Mutating a nanobody against S23 ribosomal protein

Target, S23 ribosomal protein: MAGSYKDLIVWQRAIQMTLAVYKLSAAFPKDETYGLTSQIRRASVSVASNIAEGYGRGSRGEYRQFLGIARGSNCEVQTQLFIARELGYGTPGLQKDADDLSDQVGKMLHALLDKLNRPSTN

Starting nanobody, numbered sequentially along the chain: QVQLVETGGGLVQPGGSLRLSCTASGYNMINYHMNWVRQAPGKGLEWLSGITGLGVKIYYVDSVKGRFTISRDNAKNTLYLQMNSLQPDDTAVYFCARSHNYSKNLSEFDYWGQGTQVTVSS

Modelled complex:
């Protein structure tokens, strides 16, 4: 049934992840403003954006395609969170928040993509 | 469940060496910072050293620099502390502890081992 993409739990979780990334990266060194800070924020916004776009396109094939792009962007976020941790950027509490949310988003995207790869009934 | 178990403590003469191990279970150590902390008799807890998931950054308190070496073997899920040139004031219970990112603030460590006793005396 057609609702808003805002009703999707995965979209809500991706928004929460983006906000956690912004909060974590606010403490990154100023030298990273146009480096890691910019990159991780862009990747995190892309996750929620691609979920919403896939939903808005309205076909099962396009929905699956954009969820695939969102999953790729989520892997990018997770990689950049790992880099931040290796460099000692951020704080343990904010790192945990972002890590947990990106893991949840990844699991939800995986489950949705599995469901969409199954044959549709009627 | 997350568990940390320290081994390798014992009695050693001044100038001697010991190697402590901390075996982690219930999680993948590569995704976390690991830390060594000690508590001398009648004293508070003192953070000694920390290491990032891949060991890209390593940190020491000034009093142990040059004498102690932190390392990790992620394939064995094990953290190490090589302690050389031990002095009587190194006598303490030594703990390993996990953190989500860099911190000297011990309240940011979410799991601790039970500790291993190191005694330096003639």
């Amino acid at each position: 049934m057609a609702g808003s993409y805002k009703d999707l739990i995965v979209w809500q979780r991706a928004i929460q992840m983006t906000l956690a990334v912004y909060k974590l990266s606010a403490a990154f060194p100023k030298d990273e403003t146009y480096g890691l800070t910019s990159q991780i924020r862009r990747a995190s916004v892309s996750v929620a954006s691609n979920i919403a776009e896939g939903y808005g396109r309205g076909s099962r094939g396009e929905y699956r395609q954009f969820l695939g792009i969102a999953r790729g962007s989520n892997c990018e976020v997770q990689t950049q969170l790992f880099i931040a941790r290796e460099l000692g950027y951020g704080t343990p509490g904010l790192q945990k928040d972002a890590d947990d949310l990106s893991d949840q988003v990844g699991k939800m995207l995986h489950a949705l993509l599995d469901k969409l790869n199954r044959p549709s009934t009627n | 469940q997350v568990q940390l178990v320290e081994t390798g403590g014992g009695l050693v003469q001044p100038g001697g060496s010991l190697r402590l191990s901390c075996t982690a279970s219930g999680y993948n150590m590569i995704n976390y910072h690991m830390n060594w902390v000690r508590q001398a008799p009648g004293k508070g807890l003192e953070w000694l050293s920390g290491i990032t998931g891949l060991g890209v950054k390593i940190y020491y308190v000034d009093s142990v620099k040059g004498r102690f070496t932190i390392s990790r073997d992620n394939a064995k899920n094990t953290l190490y502390l090589q302690m050389n040139s031990l002095q009587p004031d190194d006598t303490a219970v030594y703990f390993c502890a996990r953190s989500h990112n860099y911190s000297k603030n011990l309240s940011e460590f979410d799991y601790w081992g039970q500790g291993t006793q190191v005694t330096v005396s003639s």

Every structure here, and every gain, loss or lack of change, is computed rather than measured.

Design 1. The binder changes H to R at position 100 and N to G at position 101, both in CDR3. H100 rests against target P92, Q95 and K96, while N101 touches R85 and P92 and hydrogen-bonds to Q95 and the Y89 backbone. Would this design be expected to lose grip? Result: No, its predicted grip stays about the same. R100 forms a salt bridge with target D99 but sits near the positive R85, and G101 loses the hydrogen bonds, so gains and losses may cancel. The starting nanobody remains the parent, the design to build on.

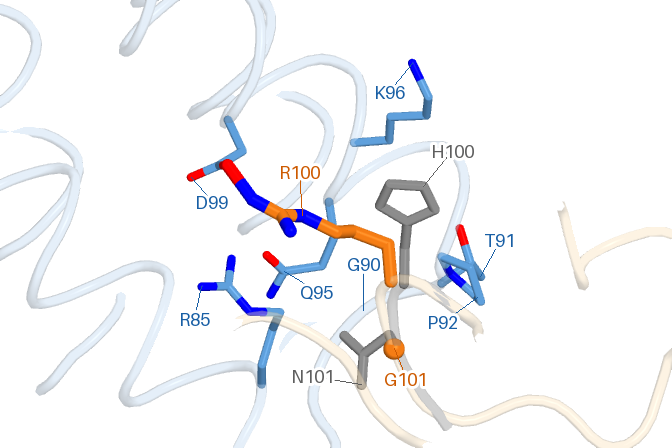
H to R at position 100 and N to G at position 101 near target R85, Q95 and D99, with old side chains gray, new ones orange and target residues blue. These views use one predicted model apiece and draw its polar contacts as dashes; the text counts only contacts that most of the models share.

Design 2. The mutations are I to N at position 30, Y to F at 32, T to F at 52 and G to E at 55. Binder I30 touches target F82, Y32 grazes R85, T52 hydrogen-bonds to E86, and G55 grazes E86. Is predicted binding tighter or looser? Result: Much looser, with no reliable placement in the model. Bulk or negative charge near E86 could be responsible, though no mutation is isolated. The parent stays.

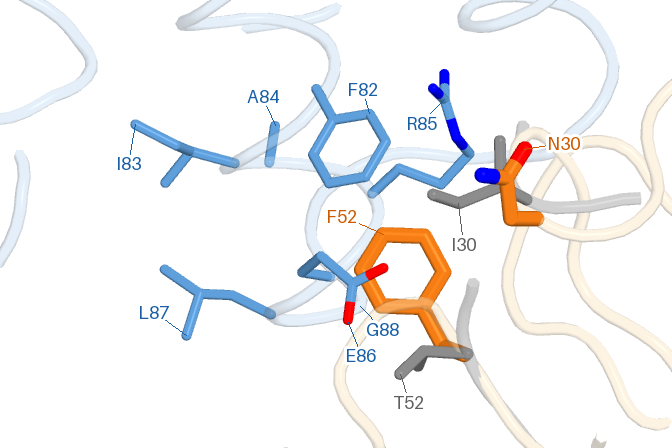
T to F at position 52 and I to N at position 30, overlaid on the parent's pose near target F82 and E86.

Design 3. CDR2 changes L to A at position 54 and Y to F at position 59. L54 lies against target F82 and E86, while Y59 only brushes G88. Does this disrupt the modelled association? Result: Yes, predicted association weakens, and both mutations are dropped. The new contacts are uncertain, but alanine may be too short to cover F82.

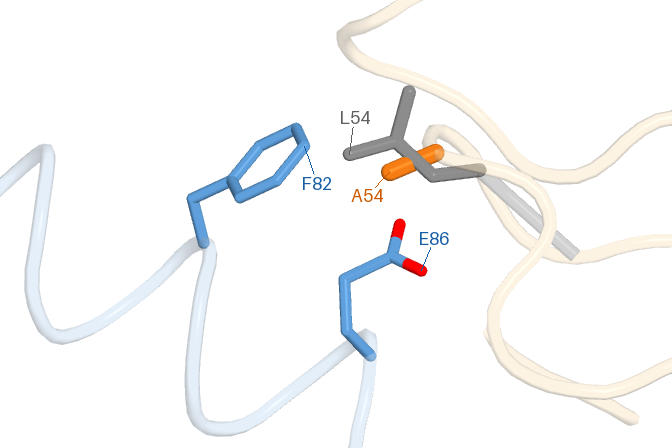
L to A at position 54, beside target F82 and E86.

Design 4. The binder changes H to T at position 33, G to A at 55, Y to D at 102 and S to G at 103. H33 hydrogen-bonds to the target's R85 backbone, G55 skims E86, and S103 and, faintly, Y102 touch P92. Is the binder expected to hold on any differently? Result: Yes, it is predicted to lose hold, so the parent stays. No dependable pose emerges. Losing the H33 bond is one possible cause among several.

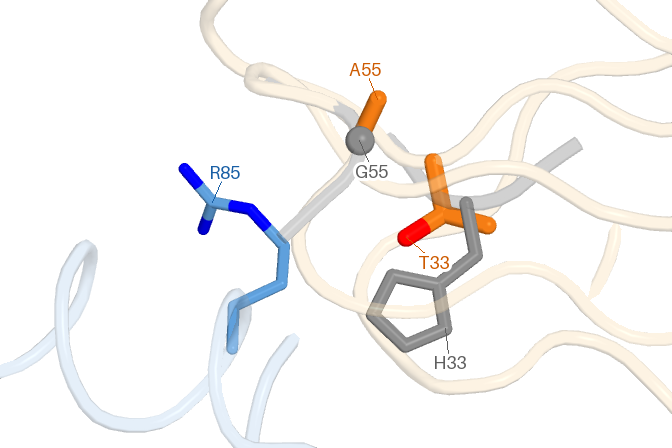
H to T at position 33 and G to A at position 55, with target R85.

Design 5. CDR3 changes N to S at position 101 and E to Y at position 108. N101 hydrogen-bonds to target Y89 and Q95, and E108 rests on P92. Does the design gain or lose predicted affinity? Result: It gains, and becomes the parent. S101 touches R85 and Q95 without those bonds, and Y108 lies on P92. Binder H100 leaves P92, meets R85 and hydrogen-bonds to D99, while I30 loses its contact with F82 and N31 its bond to R85. The rearranged loop may fit better, but neither mutation alone can be credited.

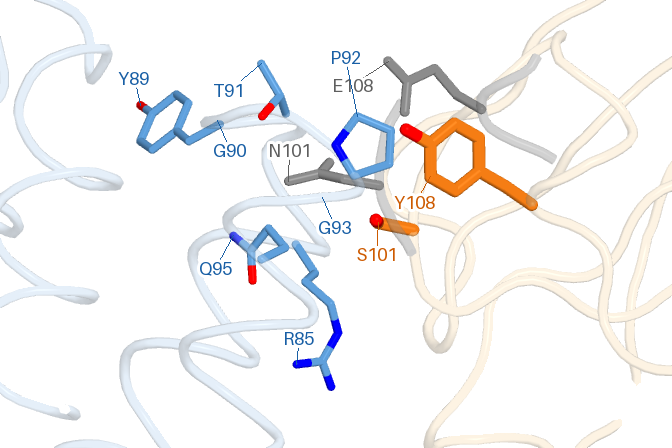
N to S at position 101 and E to Y at position 108, near target R85, P92 and Q95.

Design 6. The mutation is T to D at position 52, where the binder's threonine hydrogen-bonds to target E86. Would the modelled grip loosen? Result: Yes, predicted grip loosens sharply, and T52 stays. The binder cannot be placed reliably. Aspartate probably repels E86, and it has no hydroxyl to donate a hydrogen bond.

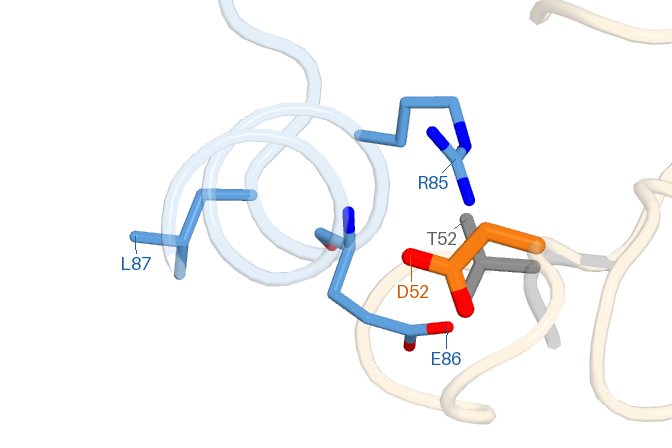
T to D at position 52, overlaid on the parent's pose near target E86.

Design 7. The binder changes Y to F at position 108, where tyrosine lies on target P92. Tighter or looser in the prediction? Result: Neither, really, and Y108 is kept. F108 only brushes P92 and G93, so the unchanged outcome suggests that the hydroxyl matters little.

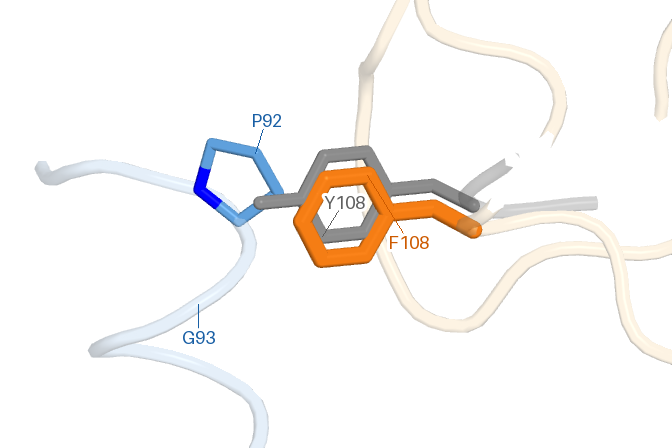
Y to F at position 108, beside target P92 and G93.

Design 8. The mutation is L to W at position 54. This binder leucine contacts target F82 and E86, and its backbone hydrogen-bonds to E86. Is association predicted to suffer? Result: Yes, computed association weakens, and L54 stays. W54 keeps the same contacts, so they do not explain the loss. The large ring may simply fit less well.

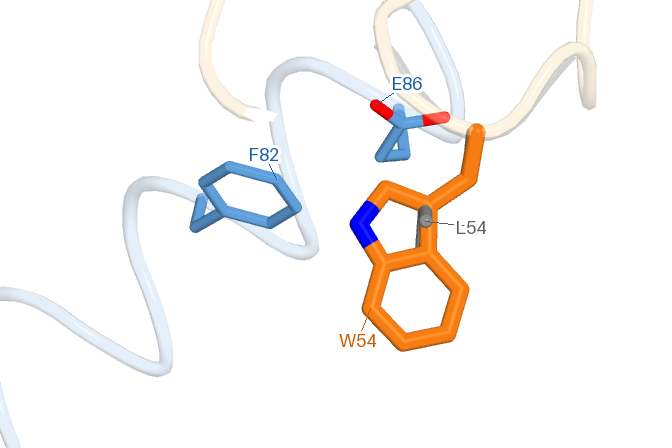
L to W at position 54, with target F82 and E86.

Design 9. CDR2 changes Y to W at position 59, where tyrosine scarcely reaches target G88. Does the modelled binder hold on any differently? Result: Yes, it is predicted to hold on better, and W59 joins the parent. Tryptophan settles against G88. Glycine has no side chain, so the broader ring can probably cover exposed backbone.

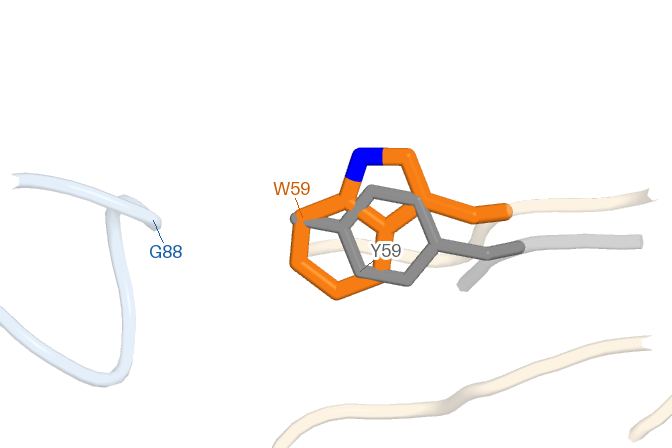
Y to W at position 59, beside target G88.

Design 10. The binder changes L to R at position 54 and G to N at position 55. L54 leans on target F82 and E86, and G55 grazes E86. Is affinity expected to rise or fall? Result: Predicted affinity falls steeply, and neither mutation is kept. The pose is unresolved. Arginine may suit the nonpolar F82 poorly, or the loop may need glycine's flexibility.

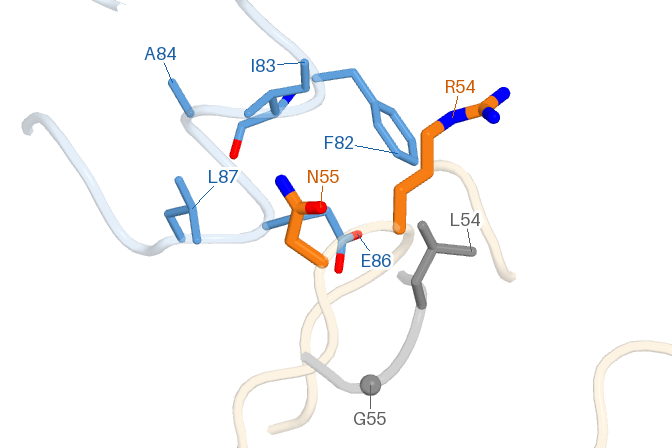
L to R at position 54 and G to N at position 55, overlaid on the parent's pose near target F82 and E86.

Design 11. The mutations are L to Y at position 54 and Y to R at position 108. Binder L54 meets target F82 and E86, and Y108 meets P92. Would this design lose grip in the model? Result: Yes, its predicted grip is far looser, so the parent stays. Both new residues keep the old contacts, which leaves the drop unexplained, and either could be responsible.

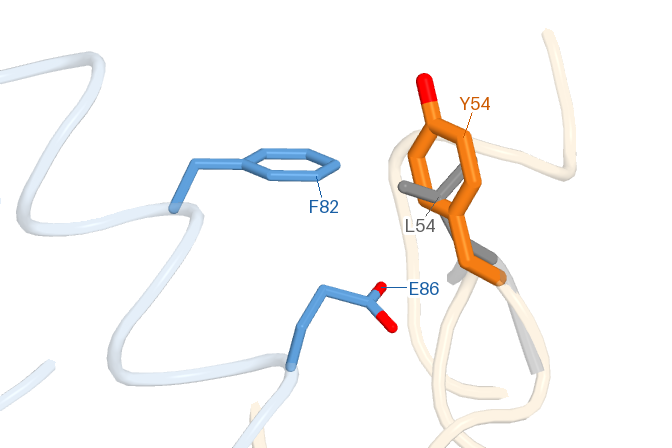
L to Y at position 54, beside target F82 and E86.

Design 12. The binder changes only L to N at position 54, where leucine sits against target F82 and E86. Tighter or looser computed binding? Result: Far looser, with no trustworthy pose, and L54 is retained. Asparagine is close to leucine in size but polar, which suggests that hydrophobic contact with F82 matters.

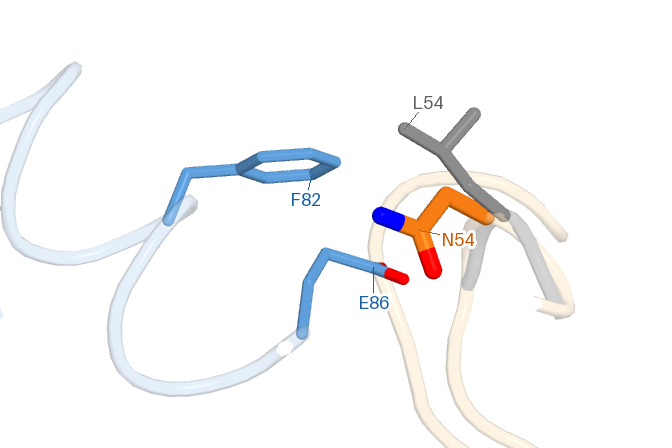
L to N at position 54, overlaid on the parent's pose near target F82 and E86.

Design 13. CDR1 changes H to Y at position 33, where histidine hydrogen-bonds to the backbone of target R85. Does this disrupt predicted association? Result: Yes, it weakens in the model, and H33 stays. Y33 keeps the bond and presses against R85, but binder S101 shifts from R85 to P92, and binder S103 loses P92. The larger ring may be displacing CDR3.

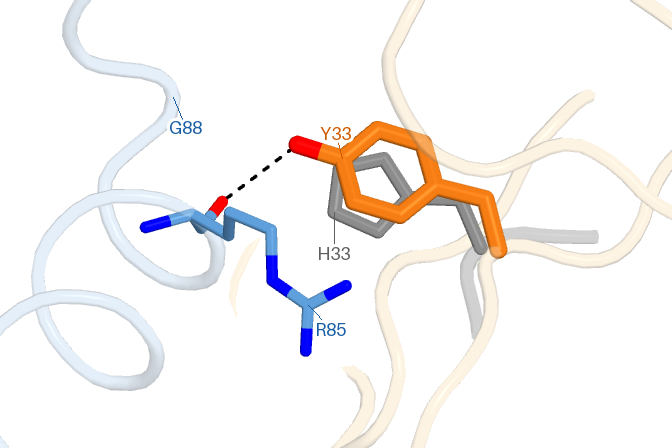
H to Y at position 33, near target R85 and G88.

Design 14. The mutations are M to F at position 29, N to K at 31, T to S at 52 and I to T at 58. Binder M29 and I58 make no lasting target contact, N31 skims F82 and R85, and T52 hydrogen-bonds to E86. Does the predicted hold change? Result: Yes, the modelled hold improves, and all four enter the parent. S52 keeps the E86 bond, K31 grazes F82, F29 and T58 still lack lasting contact, and binder V56 no longer rests on E86. These contacts neither explain the gain nor single out a mutation.

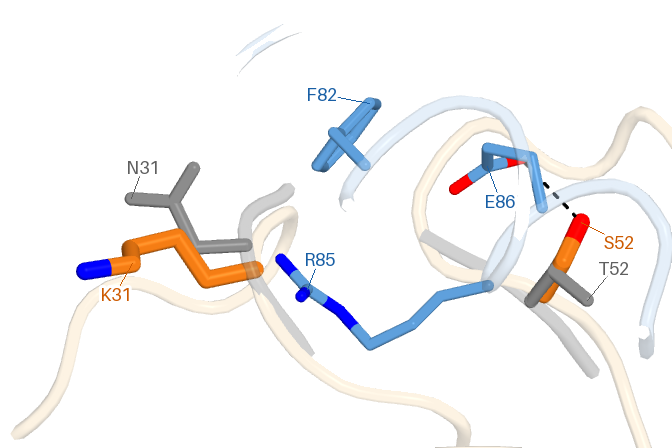
T to S at position 52 and N to K at position 31, near target F82, R85 and E86.

Design 15. The binder changes S to T at position 52 and S to R at position 101. S52 hydrogen-bonds to target E86, and S101 touches R85 and Q95. Is computed affinity gained or lost? Result: Predicted affinity drops greatly, no reliable pose is found, and both serines stay. Earlier parents tolerate T52, so R101 is the likelier cause, perhaps through crowding and repulsion from R85.

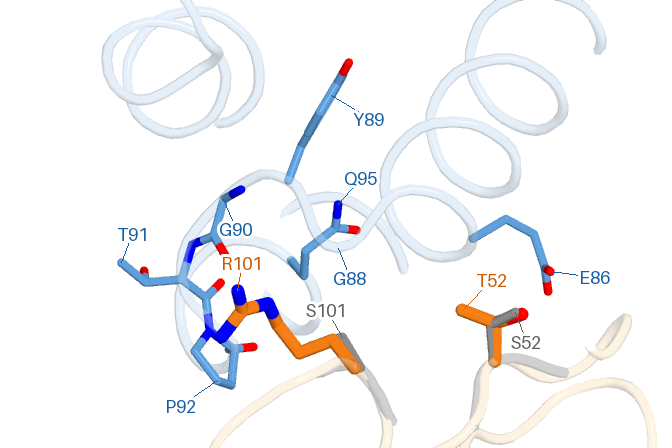
S to R at position 101 and S to T at position 52, overlaid on the parent's pose near target E86, P92 and Q95.

Design 16. CDR3 changes Y to R at position 102, where tyrosine lightly brushes target G88 and P92. Would the binder be expected to lose grip? Result: No, its predicted grip is about the same, and Y102 stays. R102 rests against G88, apparently with little net benefit.

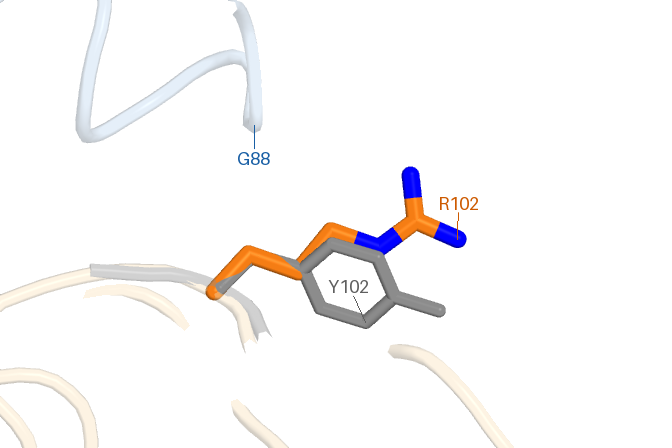
Y to R at position 102, beside target G88.

The best design overall is design 14, which carries F29, K31, S52, T58, W59, S101 and Y108. It is predicted to bind far better than the starting nanobody, with moderate confidence in its modelled interface.

Its sequence: QVQLVETGGGLVQPGGSLRLSCTASGYNFIKYHMNWVRQAPGKGLEWLSGISGLGVKTWYVDSVKGRFTISRDNAKNTLYLQMNSLQPDDTAVYFCARSHSYSKNLSYFDYWGQGTQVTVSS

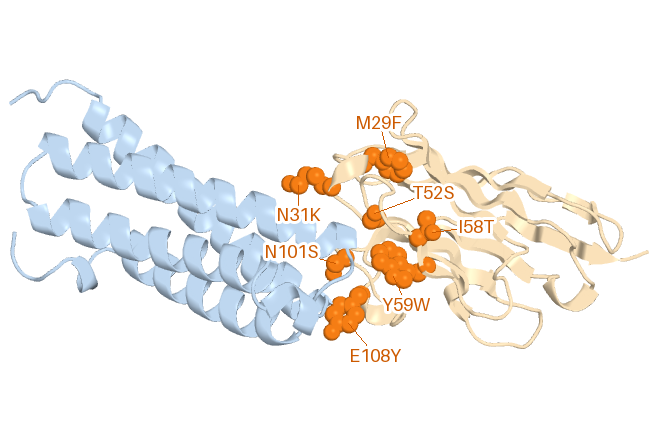
The whole final complex, with the target pale blue, the binder pale orange and side chains that differ from the start as orange spheres.

Against this target, the predictions favor a CDR2 that surrounds target E86 with hydrogen bonds, from a small hydroxyl side chain at binder position 52 and the backbones of G53 and L54. They favor leucine at 54 against target F82 and tryptophan at 59 over G88, while binder K57 touches L87. In CDR1, histidine at 33 bonds to the target's R85 backbone and is preferred to tyrosine. In CDR3, the favored combination is H100 reaching target D99, a small serine at 101 beside R85 and Q95, and an aromatic ring at 108 near P92.

The predictions argue against negative charge at binder position 52 and against polar or oversized replacements for L54. Less certainly, because these mutations come with others, they also discourage a bulky residue at 52, alanine at 54 and arginine at 101.